Interviewer: The target is a SIR2-like domain-containing protein from Bacillaceae.

Its sequence is: MSNIEKIDRLIQSLIEEVPTLDTGFAIIDKYVKSIDESVDLGHFRNQLADSYKPFEDWLNRLLEKEKVPKAILAFNIGLFESEDYIQLYITGSTEWEINDDHWAANNDYFPEGRYPDISLYSELYNLLNENFYLGLFLTISSTITYTNTYLLEHSSRFSKGVIFATGFDDGDLYNFAKKTEETITVPT

The starting nanobody, numbered sequentially like the target, is: EVQLVESGGGLVQPGGSLRLSCAASGVTGDITRTGWFRQAPGKGREFVATHYGTPITNRTNYADSVKGRFTISRDNAGNSVYLQMNSLRAEDTAVYYCLFRIKPPGVSLPGDNYWGQGTQVTVSS

Backbone model:
Amino acid sequence: MSNIEKIDRLIQSLIEEVPTLDTGFAIIDKYVKSIDESVDLGHFRNQLADSYKPFEDWLNRLLEKEKVPKAILAFNIGLFESEDYIQLYITGSTEWEINDDHWAANNDYFPEGRYPDISLYSELYNLLNENFYLGLFLTISSTITYTNTYLLEHSSRFSKGVIFATGFDDGDLYNFAKKTEETITVPT
Amino acid sequence: EVQLVESGGGLVQPGGSLRLSCAASGVTGDITRTGWFRQAPGKGREFVATHYGTPITNRTNYADSVKGRFTISRDNAGNSVYLQMNSLRAEDTAVYYCLFRIKPPGVSLPGDNYWGQGTQVTVSS
Repeated sequence: MSNIEKIDRLIQSLIEEVPTLDTGFAIIDKYVKSIDESVDLGHFRNQLADSYKPFEDWLNRLLEKEKVPKAILAFNIGLFESEDYIQLYITGSTEWEINDDHWAANNDYFPEGRYPDISLYSELYNLLNENFYLGLFLTISSTITYTNTYLLEHSSRFSKGVIFATGFDDGDLYNFAKKTEETITVPT
Repeated sequence: EVQLVESGGGLVQPGGSLRLSCAASGVTGDITRTGWFRQAPGKGREFVATHYGTPITNRTNYADSVKGRFTISRDNAGNSVYLQMNSLRAEDTAVYYCLFRIKPPGVSLPGDNYWGQGTQVTVSS
């Protein structure tokens, strides 16, 4: 099994644990240590903790200023790796299917404020250049952790049944959360 | 086994043109990113051109230093990528490397990077 296949499996396992800011670092550290016991995530832990407030503030302001249309069924909490940075962004779609990622290009919710400036993602870009597989894992797992935390703390902002997905634009999507009444589940 | 073979380098006068080619064999999966990078003596490897070809992203980016002079293109039938280099300058002298990013079937991550061994471009009077 190639390294990229191992990381993909770990992300799928991580999704099933529904990581939040309270639990996410321990889950992430467990999986990273399963590949390389010597990796020290102490700096990452601090960056993960410190950048949630900016992430939360971004979504609070965005969703108040640019209302989500009622017909939105899924959000793409997307990631674009450029030559110089990783760009986090959000879009929404009136369509969703579990085995077809083309819905993420629909841009039915396409807010002006879709591109936050969150310092964690600058650090994650540096890691990606130093250790590609670690950088991929930490970027996707951080995004899932932040979004799960936001969903649970601000559940009233979203309709029941809405799907959340993430992934790099030059990969496929991970469907990692479905909003239920006051909690989330993993989409099937 | 994925193998990349670059060709088309050589010696050219300032203002001249070259066309680099990179052919991939042994590809299993989807080619989601192709690109060209270069490394001049005593410098780090630098970005030249990248093409992203996925359902979400279909775009081409160039380093500012080559915009309007270089063009990346791809022949999907042959799993080949090209770099057309026009109006060459002495500062373009470098070893040029192609990059393929290949996502294995059933994987949602961007996939692995594969690099060619490099082809020398020298721009000199």

Designer: Every structure here, and every gain, loss or tie in binding, is computed rather than measured.

Interviewer: The first round edits the binder with T57->V/V107->T. Is that variant worth pursuing?

Designer: No, it is predicted to bind worse. In CDR2, T57 hydrogen-bonds to the target's D169, whereas valine, lacking a hydroxyl, only rests against it. In CDR3, V107 lies against the target's helical E5 and D8, which threonine merely grazes. Either edit could be responsible, and the starting design remains the current lead.

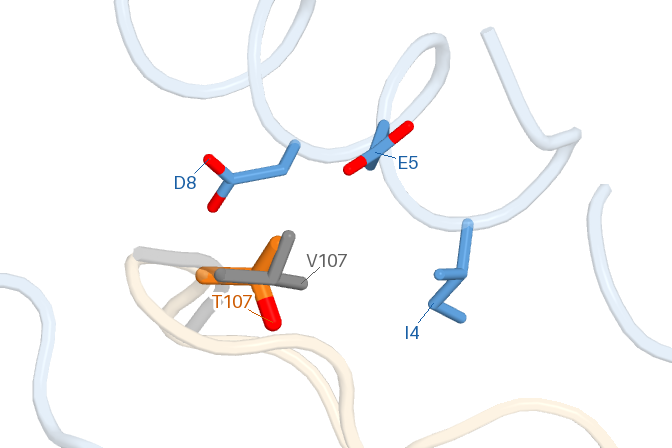
V107->T beside the target's I4, E5 and D8, with the old side chain gray, the new one orange and target residues blue. The close-ups each come from a single predicted structure, whose polar contacts are dashed; the text goes by what most predictions agree on, which may be fewer bonds.

Interviewer: Does L109->F/D112->V, both in CDR3, favour binding or disfavour it?

Designer: It strongly disfavours it in the prediction. L109 nestles among the target's I4, I7, D8, I11, L136 and Y174, while D112 touches I4 and hydrogen-bonds to Y133. The variant cannot be placed reliably. Phenylalanine may be too bulky, and valine cannot make that hydrogen bond, but this round doesn't separate the two.

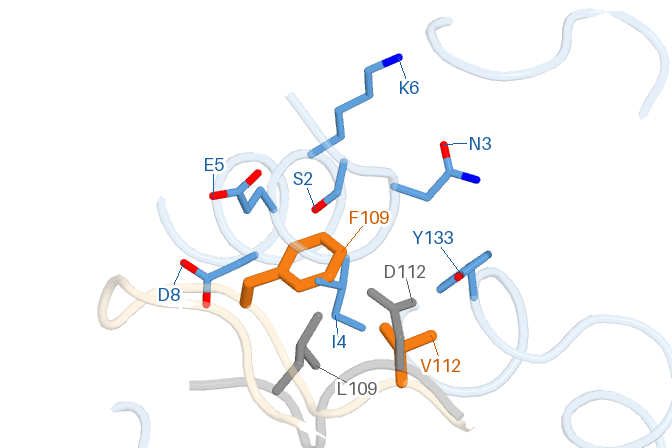
L109->F/D112->V laid onto the earlier pose, near the target's I4, D8 and Y133.

Interviewer: With L109->S alone, would the binder hold the target more firmly?

Designer: No, far less firmly, by prediction, and no dependable bound arrangement emerges. Serine is small and polar, so it probably leaves bare the largely hydrophobic pocket that leucine occupies.

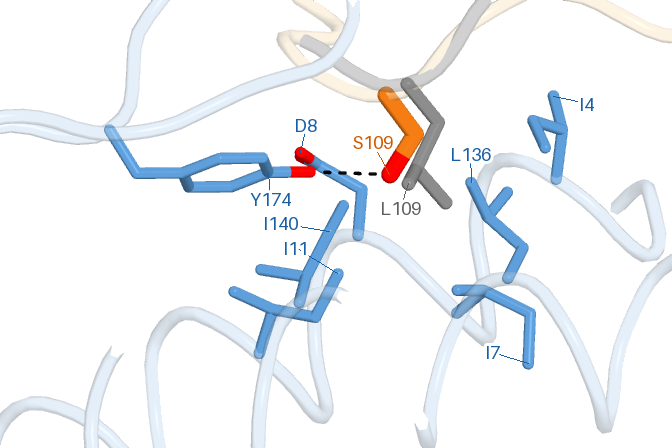
L109->S among the target's I4, I7, I11, L136 and Y174.

Interviewer: Does the L109->N variant lose affinity?

Designer: Yes, a great deal of predicted affinity, and its position on the target is uncertain. Asparagine is close to leucine in size, but its amide needs hydrogen-bond partners that isoleucine and leucine side chains cannot offer. That suggests size alone is not enough.

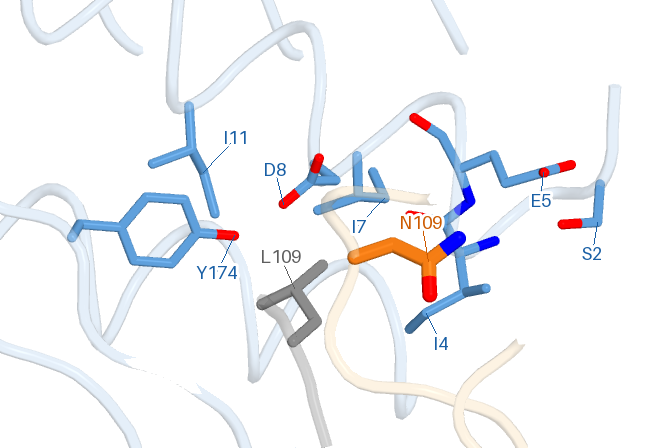
L109->N laid onto the earlier pose, near the target's I4, I7, D8 and I11.

Interviewer: Is Y52->K, in CDR2, worth pursuing?

Designer: No, it is expected to bind far worse. Y52 sets its ring against the target's F80 and hydrogen-bonds to E83. Lysine's charge might seem to suit this acidic area, but the variant has no trustworthy placement. Tyrosine's pairing of a flat ring with a hydroxyl may be what counts.

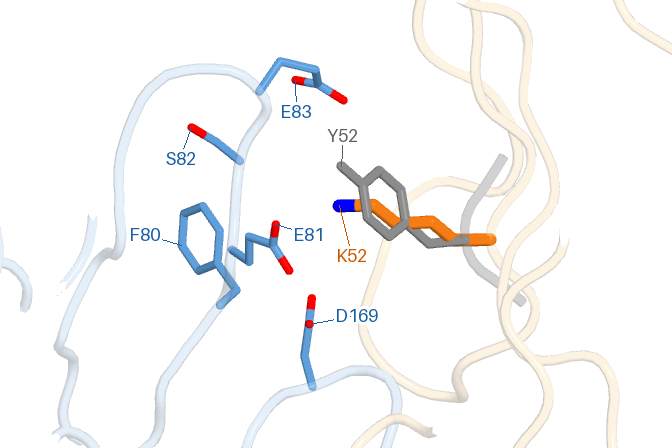
Y52->K beside the target's F80, E81 and E83.

Interviewer: Does K103->H, in CDR3, favour binding or disfavour it?

Designer: It heavily disfavours predicted binding. K103 lies along G171 and D172 in a target loop, forming a salt bridge with D172. Histidine is shorter and mostly uncharged at neutral pH, so it probably cannot replace that bridge, although the modelled complex is too uncertain to show this.

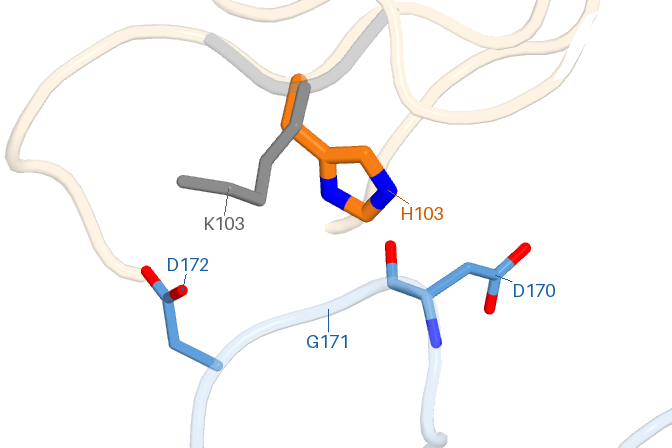
K103->H laid onto the earlier pose, beside the target's D170, G171 and D172.

Interviewer: Would L109->Y give a firmer hold?

Designer: No, the computed hold is much weaker, with no convincing docked structure. Tyrosine offers plenty of surface, but its long, rigid ring plausibly fits badly where leucine tucks between the target's I4, I11 and L136.

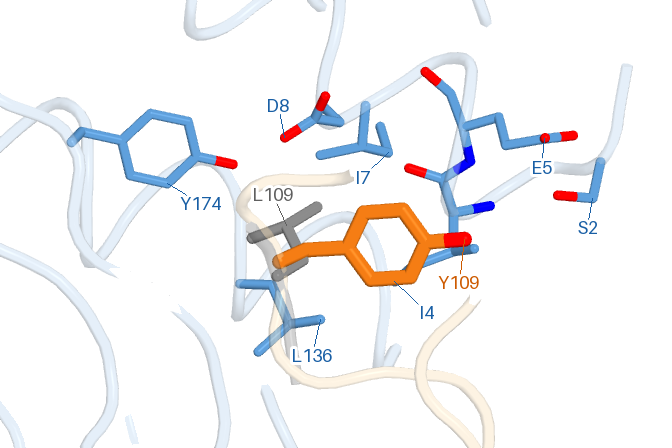
L109->Y laid onto the earlier pose, near the target's I4, I7, L136 and Y174.

Interviewer: Does R101->K, in CDR3, cost affinity?

Designer: Yes, the predicted loss is large. R101 forms salt bridges with the target's E81 and D170 and leans on F132. Lysine keeps the charge, yet the binding geometry becomes unclear. I infer that arginine's broad guanidinium group spans those carboxylates in a way that lysine's compact tip cannot.

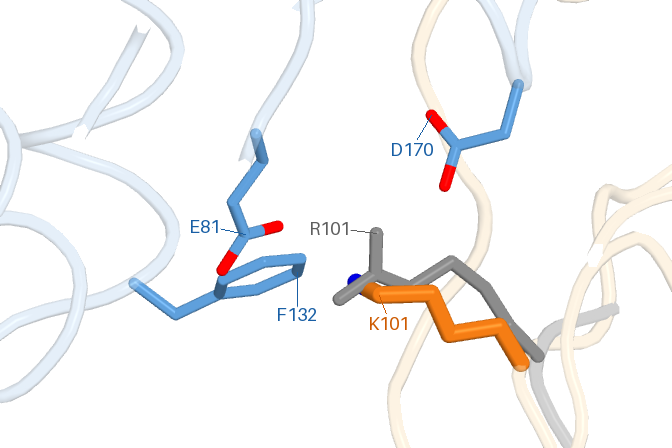
R101->K near the target's E81, F132 and D170.

Interviewer: Is S108->K, also in CDR3, worth pursuing?

Designer: Yes, it is predicted to bind better. The backbone of S108 hydrogen-bonds to the target's D8 and to the backbone of D172, and the residue sits against D172 and Y174. Lysine preserves all this and adds a hydrogen bond to the backbone of the target's L173, though the binder's K103 fits less closely against D172. The extra reach, and a positive charge among acidic residues, probably help. This becomes the current lead.

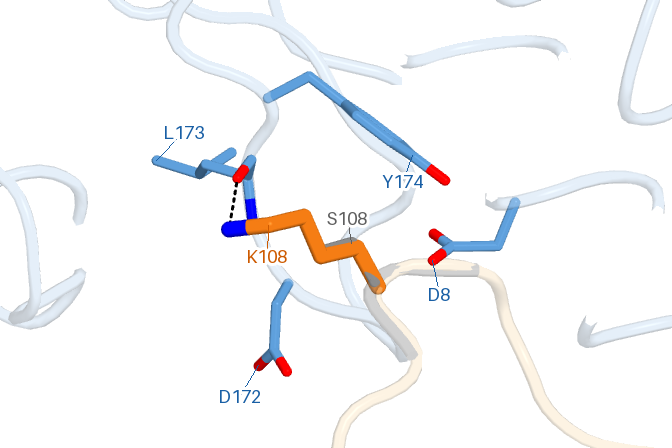
S108->K beside the target's D8, D172, L173 and Y174.

Interviewer: On that background, does L109->Q favour binding or disfavour it?

Designer: It sharply disfavours it in the model. Leucine's contacts in the pocket give way to a complex that cannot be assigned with any assurance. As with asparagine, the likely trouble is a polar amide among nonpolar side chains.

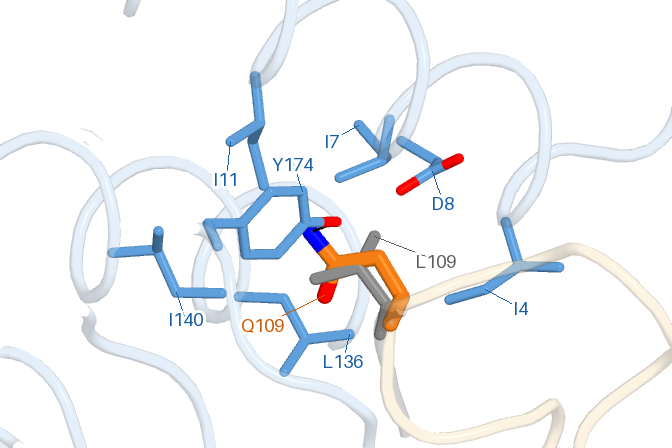
L109->Q among the target's I4, I7, I11, L136 and Y174.

Interviewer: Would K108->R make the binder hold on more firmly?

Designer: No, about as firmly as before, by prediction. Arginine repeats lysine's contacts with the target's D8, D172, L173 and Y174, so either long, positive side chain seems to serve. The binder's T54 and T57 lose hydrogen bonds to the target's D169, without an evident overall cost. The current lead keeps lysine.

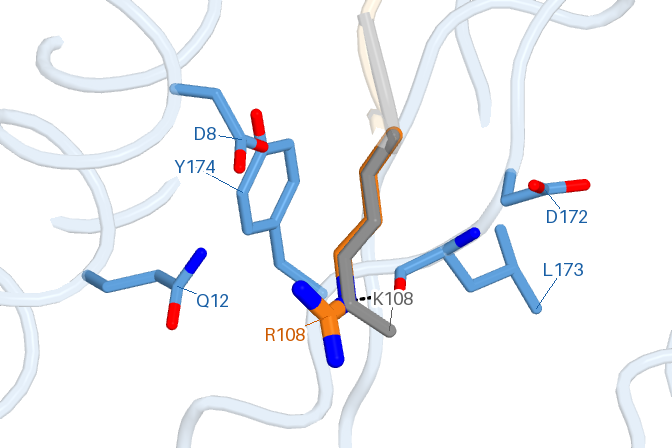
K108->R beside the target's D8, D172, L173 and Y174.

Interviewer: Does the R59->L/L109->V variant lose affinity?

Designer: No, it gains predicted affinity. In CDR2, R59 rests on the target's F80, which leucine only brushes. V109 keeps contact with I4, D8 and Y174 and adds a backbone hydrogen bond to Y174, but lacks leucine's reach to I7, I11 and L136. The binder's I56 also meets the target's A104. Valine remains compact and nonpolar, which may be why the pocket accepts it, but neither edit can take the credit alone. Both enter the current lead.

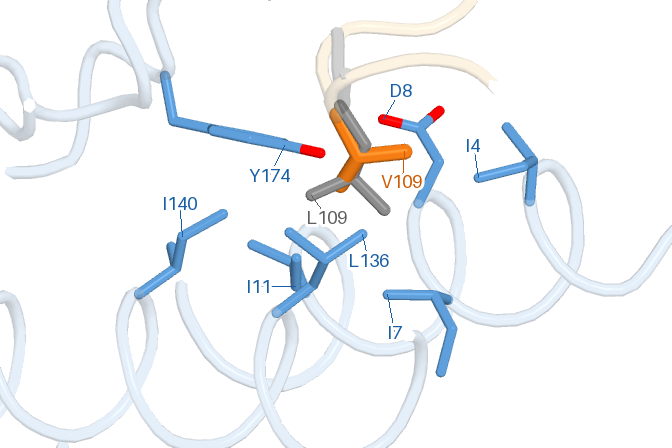
L109->V among the target's I4, D8, L136 and Y174.

Interviewer: Is Y52->D/V109->S worth pursuing?

Designer: No, computed binding is far worse. Aspartate gives up tyrosine's contacts with the target's F80 and E83 and finds no lasting partner, perhaps because the surface is already acidic. S109 makes backbone hydrogen bonds to D8 and Y174 but loses valine's packing. The binder's T50 also loses a hydrogen bond to E83. Both edits remove nonpolar contact, and their shares of the loss are unknown.

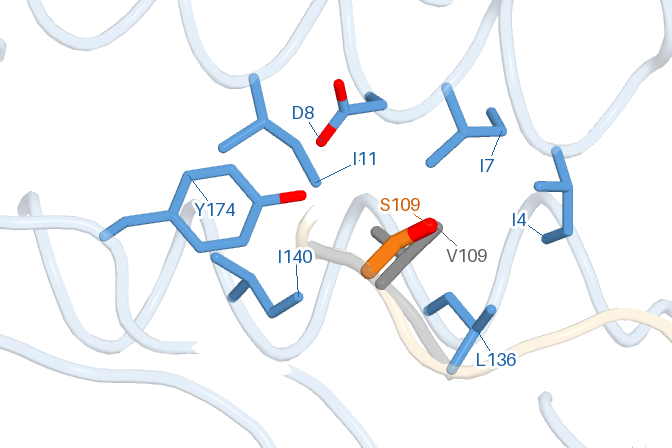
V109->S among the target's I4, D8, L136 and Y174.

Interviewer: Does P110->R, in CDR3, favour binding or disfavour it?

Designer: It greatly disfavours predicted binding. P110 sits against the target's L136, F168 and D170. Arginine keeps those contacts and even adds salt bridges to E81 and D170. However, the binder's R33, in CDR1, loses its bridge to D170 and its hydrogen bond to the E81 backbone. The newcomer may be competing for acids that R33 and R101 already serve, while bringing charge into a partly hydrophobic site.

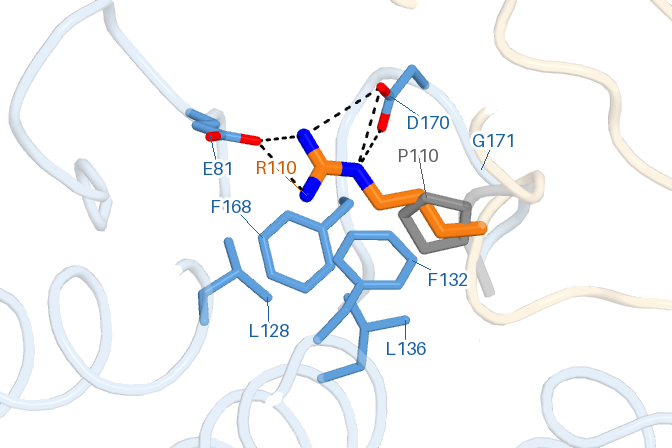
P110->R near the target's E81, L136, F168 and D170.

Interviewer: Would P110->M give a firmer hold?

Designer: Yes, the modelled hold is firmer. Methionine meets the same target residues as proline, L136, F168 and D170. Next door, V109 gains contact with the target's I7 and a backbone hydrogen bond to D8, although V107 slips away from I4. A flexible, uncharged side chain may fill this site and let the loop settle without disturbing the salt bridges. M110 joins the current lead.

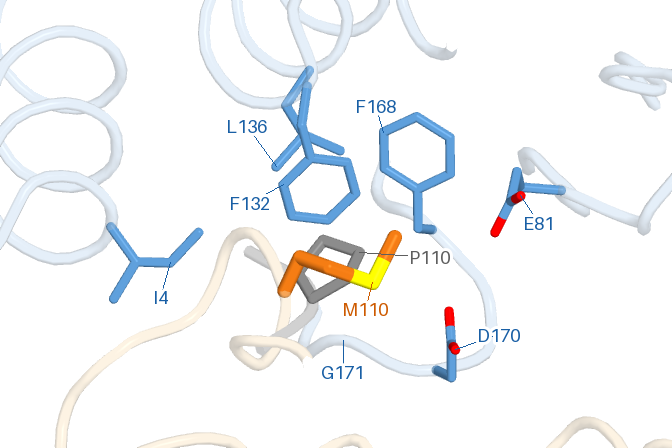
P110->M near the target's F132, L136, F168 and D170.

Interviewer: Does G111->M, the next CDR3 position, cost affinity?

Designer: Yes, predicted affinity falls steeply. G111 only skims the target's I4 and F132, and with methionine there is no credible bound structure. Those faint contacts don't explain the result. There may be no room for a large side chain, or the loop may need glycine's backbone freedom.

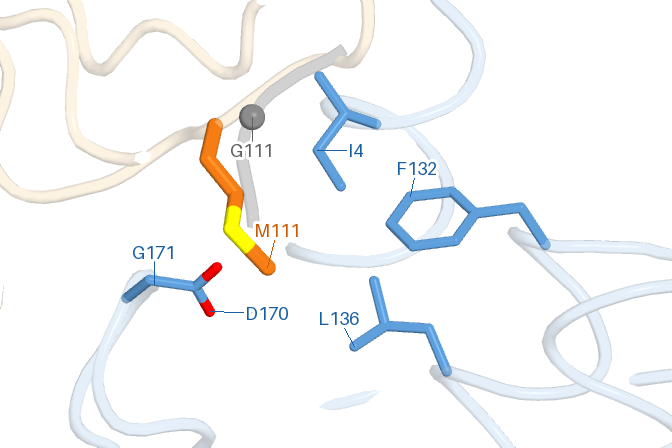
G111->M near the target's I4, F132 and L136.

Interviewer: Is D112->S worth pursuing?

Designer: No, it is expected to bind much worse. Aspartate touches the target's I4 and hydrogen-bonds to Y133, while serine holds on to neither, probably because it is too short. Elsewhere, the binder's R101, P104 and V107 lose contact with the target's F132, I4 and E5 respectively, suggesting that D112 helps position CDR3.

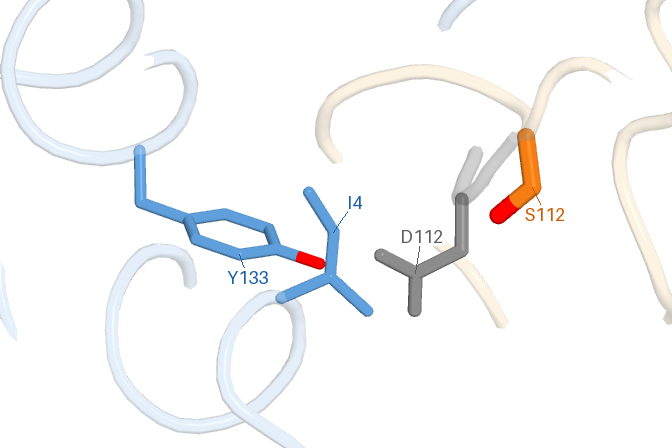
D112->S beside the target's I4 and Y133.

Interviewer: Does D112->E favour binding or disfavour it?

Designer: Neither, the prediction suggests. Glutamate retains the I4 contact and the Y133 hydrogen bond and also rests against Y133, while the binder's R101 loses touch with F132. Either carboxylate seems able to reach the tyrosine hydroxyl. The current lead keeps aspartate.

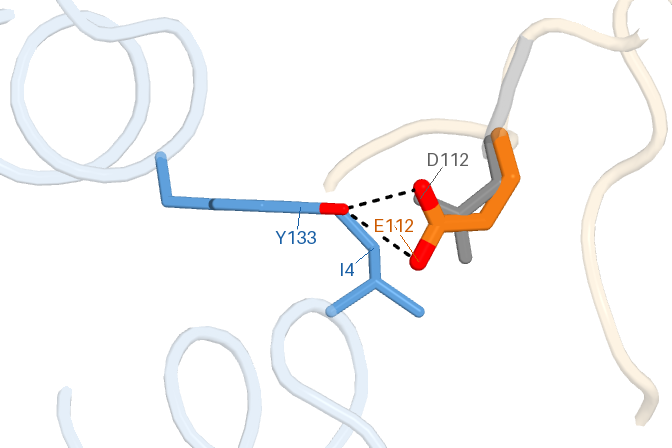
D112->E beside the target's I4 and Y133.

Interviewer: Which design comes out best overall?

Designer: The one carrying R59->L/S108->K/L109->V/P110->M. It is predicted to bind far better than the start, with a confidently modelled interface.

Its sequence is: EVQLVESGGGLVQPGGSLRLSCAASGVTGDITRTGWFRQAPGKGREFVATHYGTPITNLTNYADSVKGRFTISRDNAGNSVYLQMNSLRAEDTAVYYCLFRIKPPGVKVMGDNYWGQGTQVTVSS

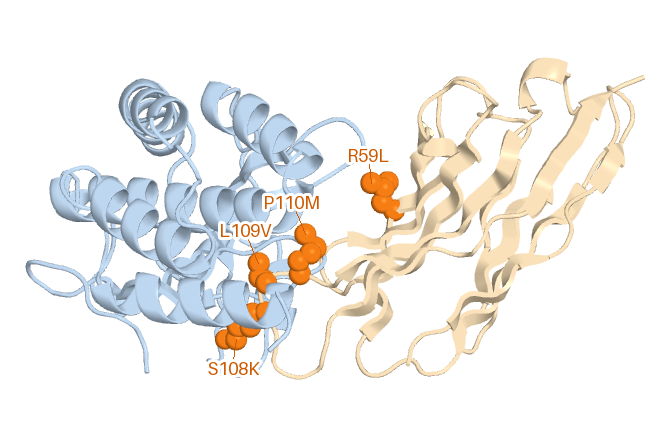
The whole final complex, with the target pale blue, the binder pale orange and side chains that differ from the start as orange spheres.

Interviewer: What does this target want from a binder?

Designer: The predictions favour a compact aliphatic residue, leucine or valine, at binder position 109, facing the target's I4, I7, I11, L136 and Y174. Beside it, they favour methionine at 110 against L136 and F168, and lysine or arginine at 108, reaching the L173 backbone.

The target's acids call for precisely placed positive charges: the binder's R33 and R101 for E81 and D170, and K103 for D172. In CDR2, the predictions favour keeping Y52 against the target's F80 and E83. T57's hydrogen bond to D169 and the L59 contact with F80 are also present, though neither position is tested alone. At 111 they favour retaining glycine, and at 112 aspartate or glutamate for the target's Y133.

They argue against polar or aromatic residues at 109, a charged replacement for Y52, methionine at 111 and serine at 112. They also warn against treating positive charge as a general remedy on this acidic surface, since lysine does not stand in for R101, and arginine at 110 makes new salt bridges yet lowers predicted binding sharply.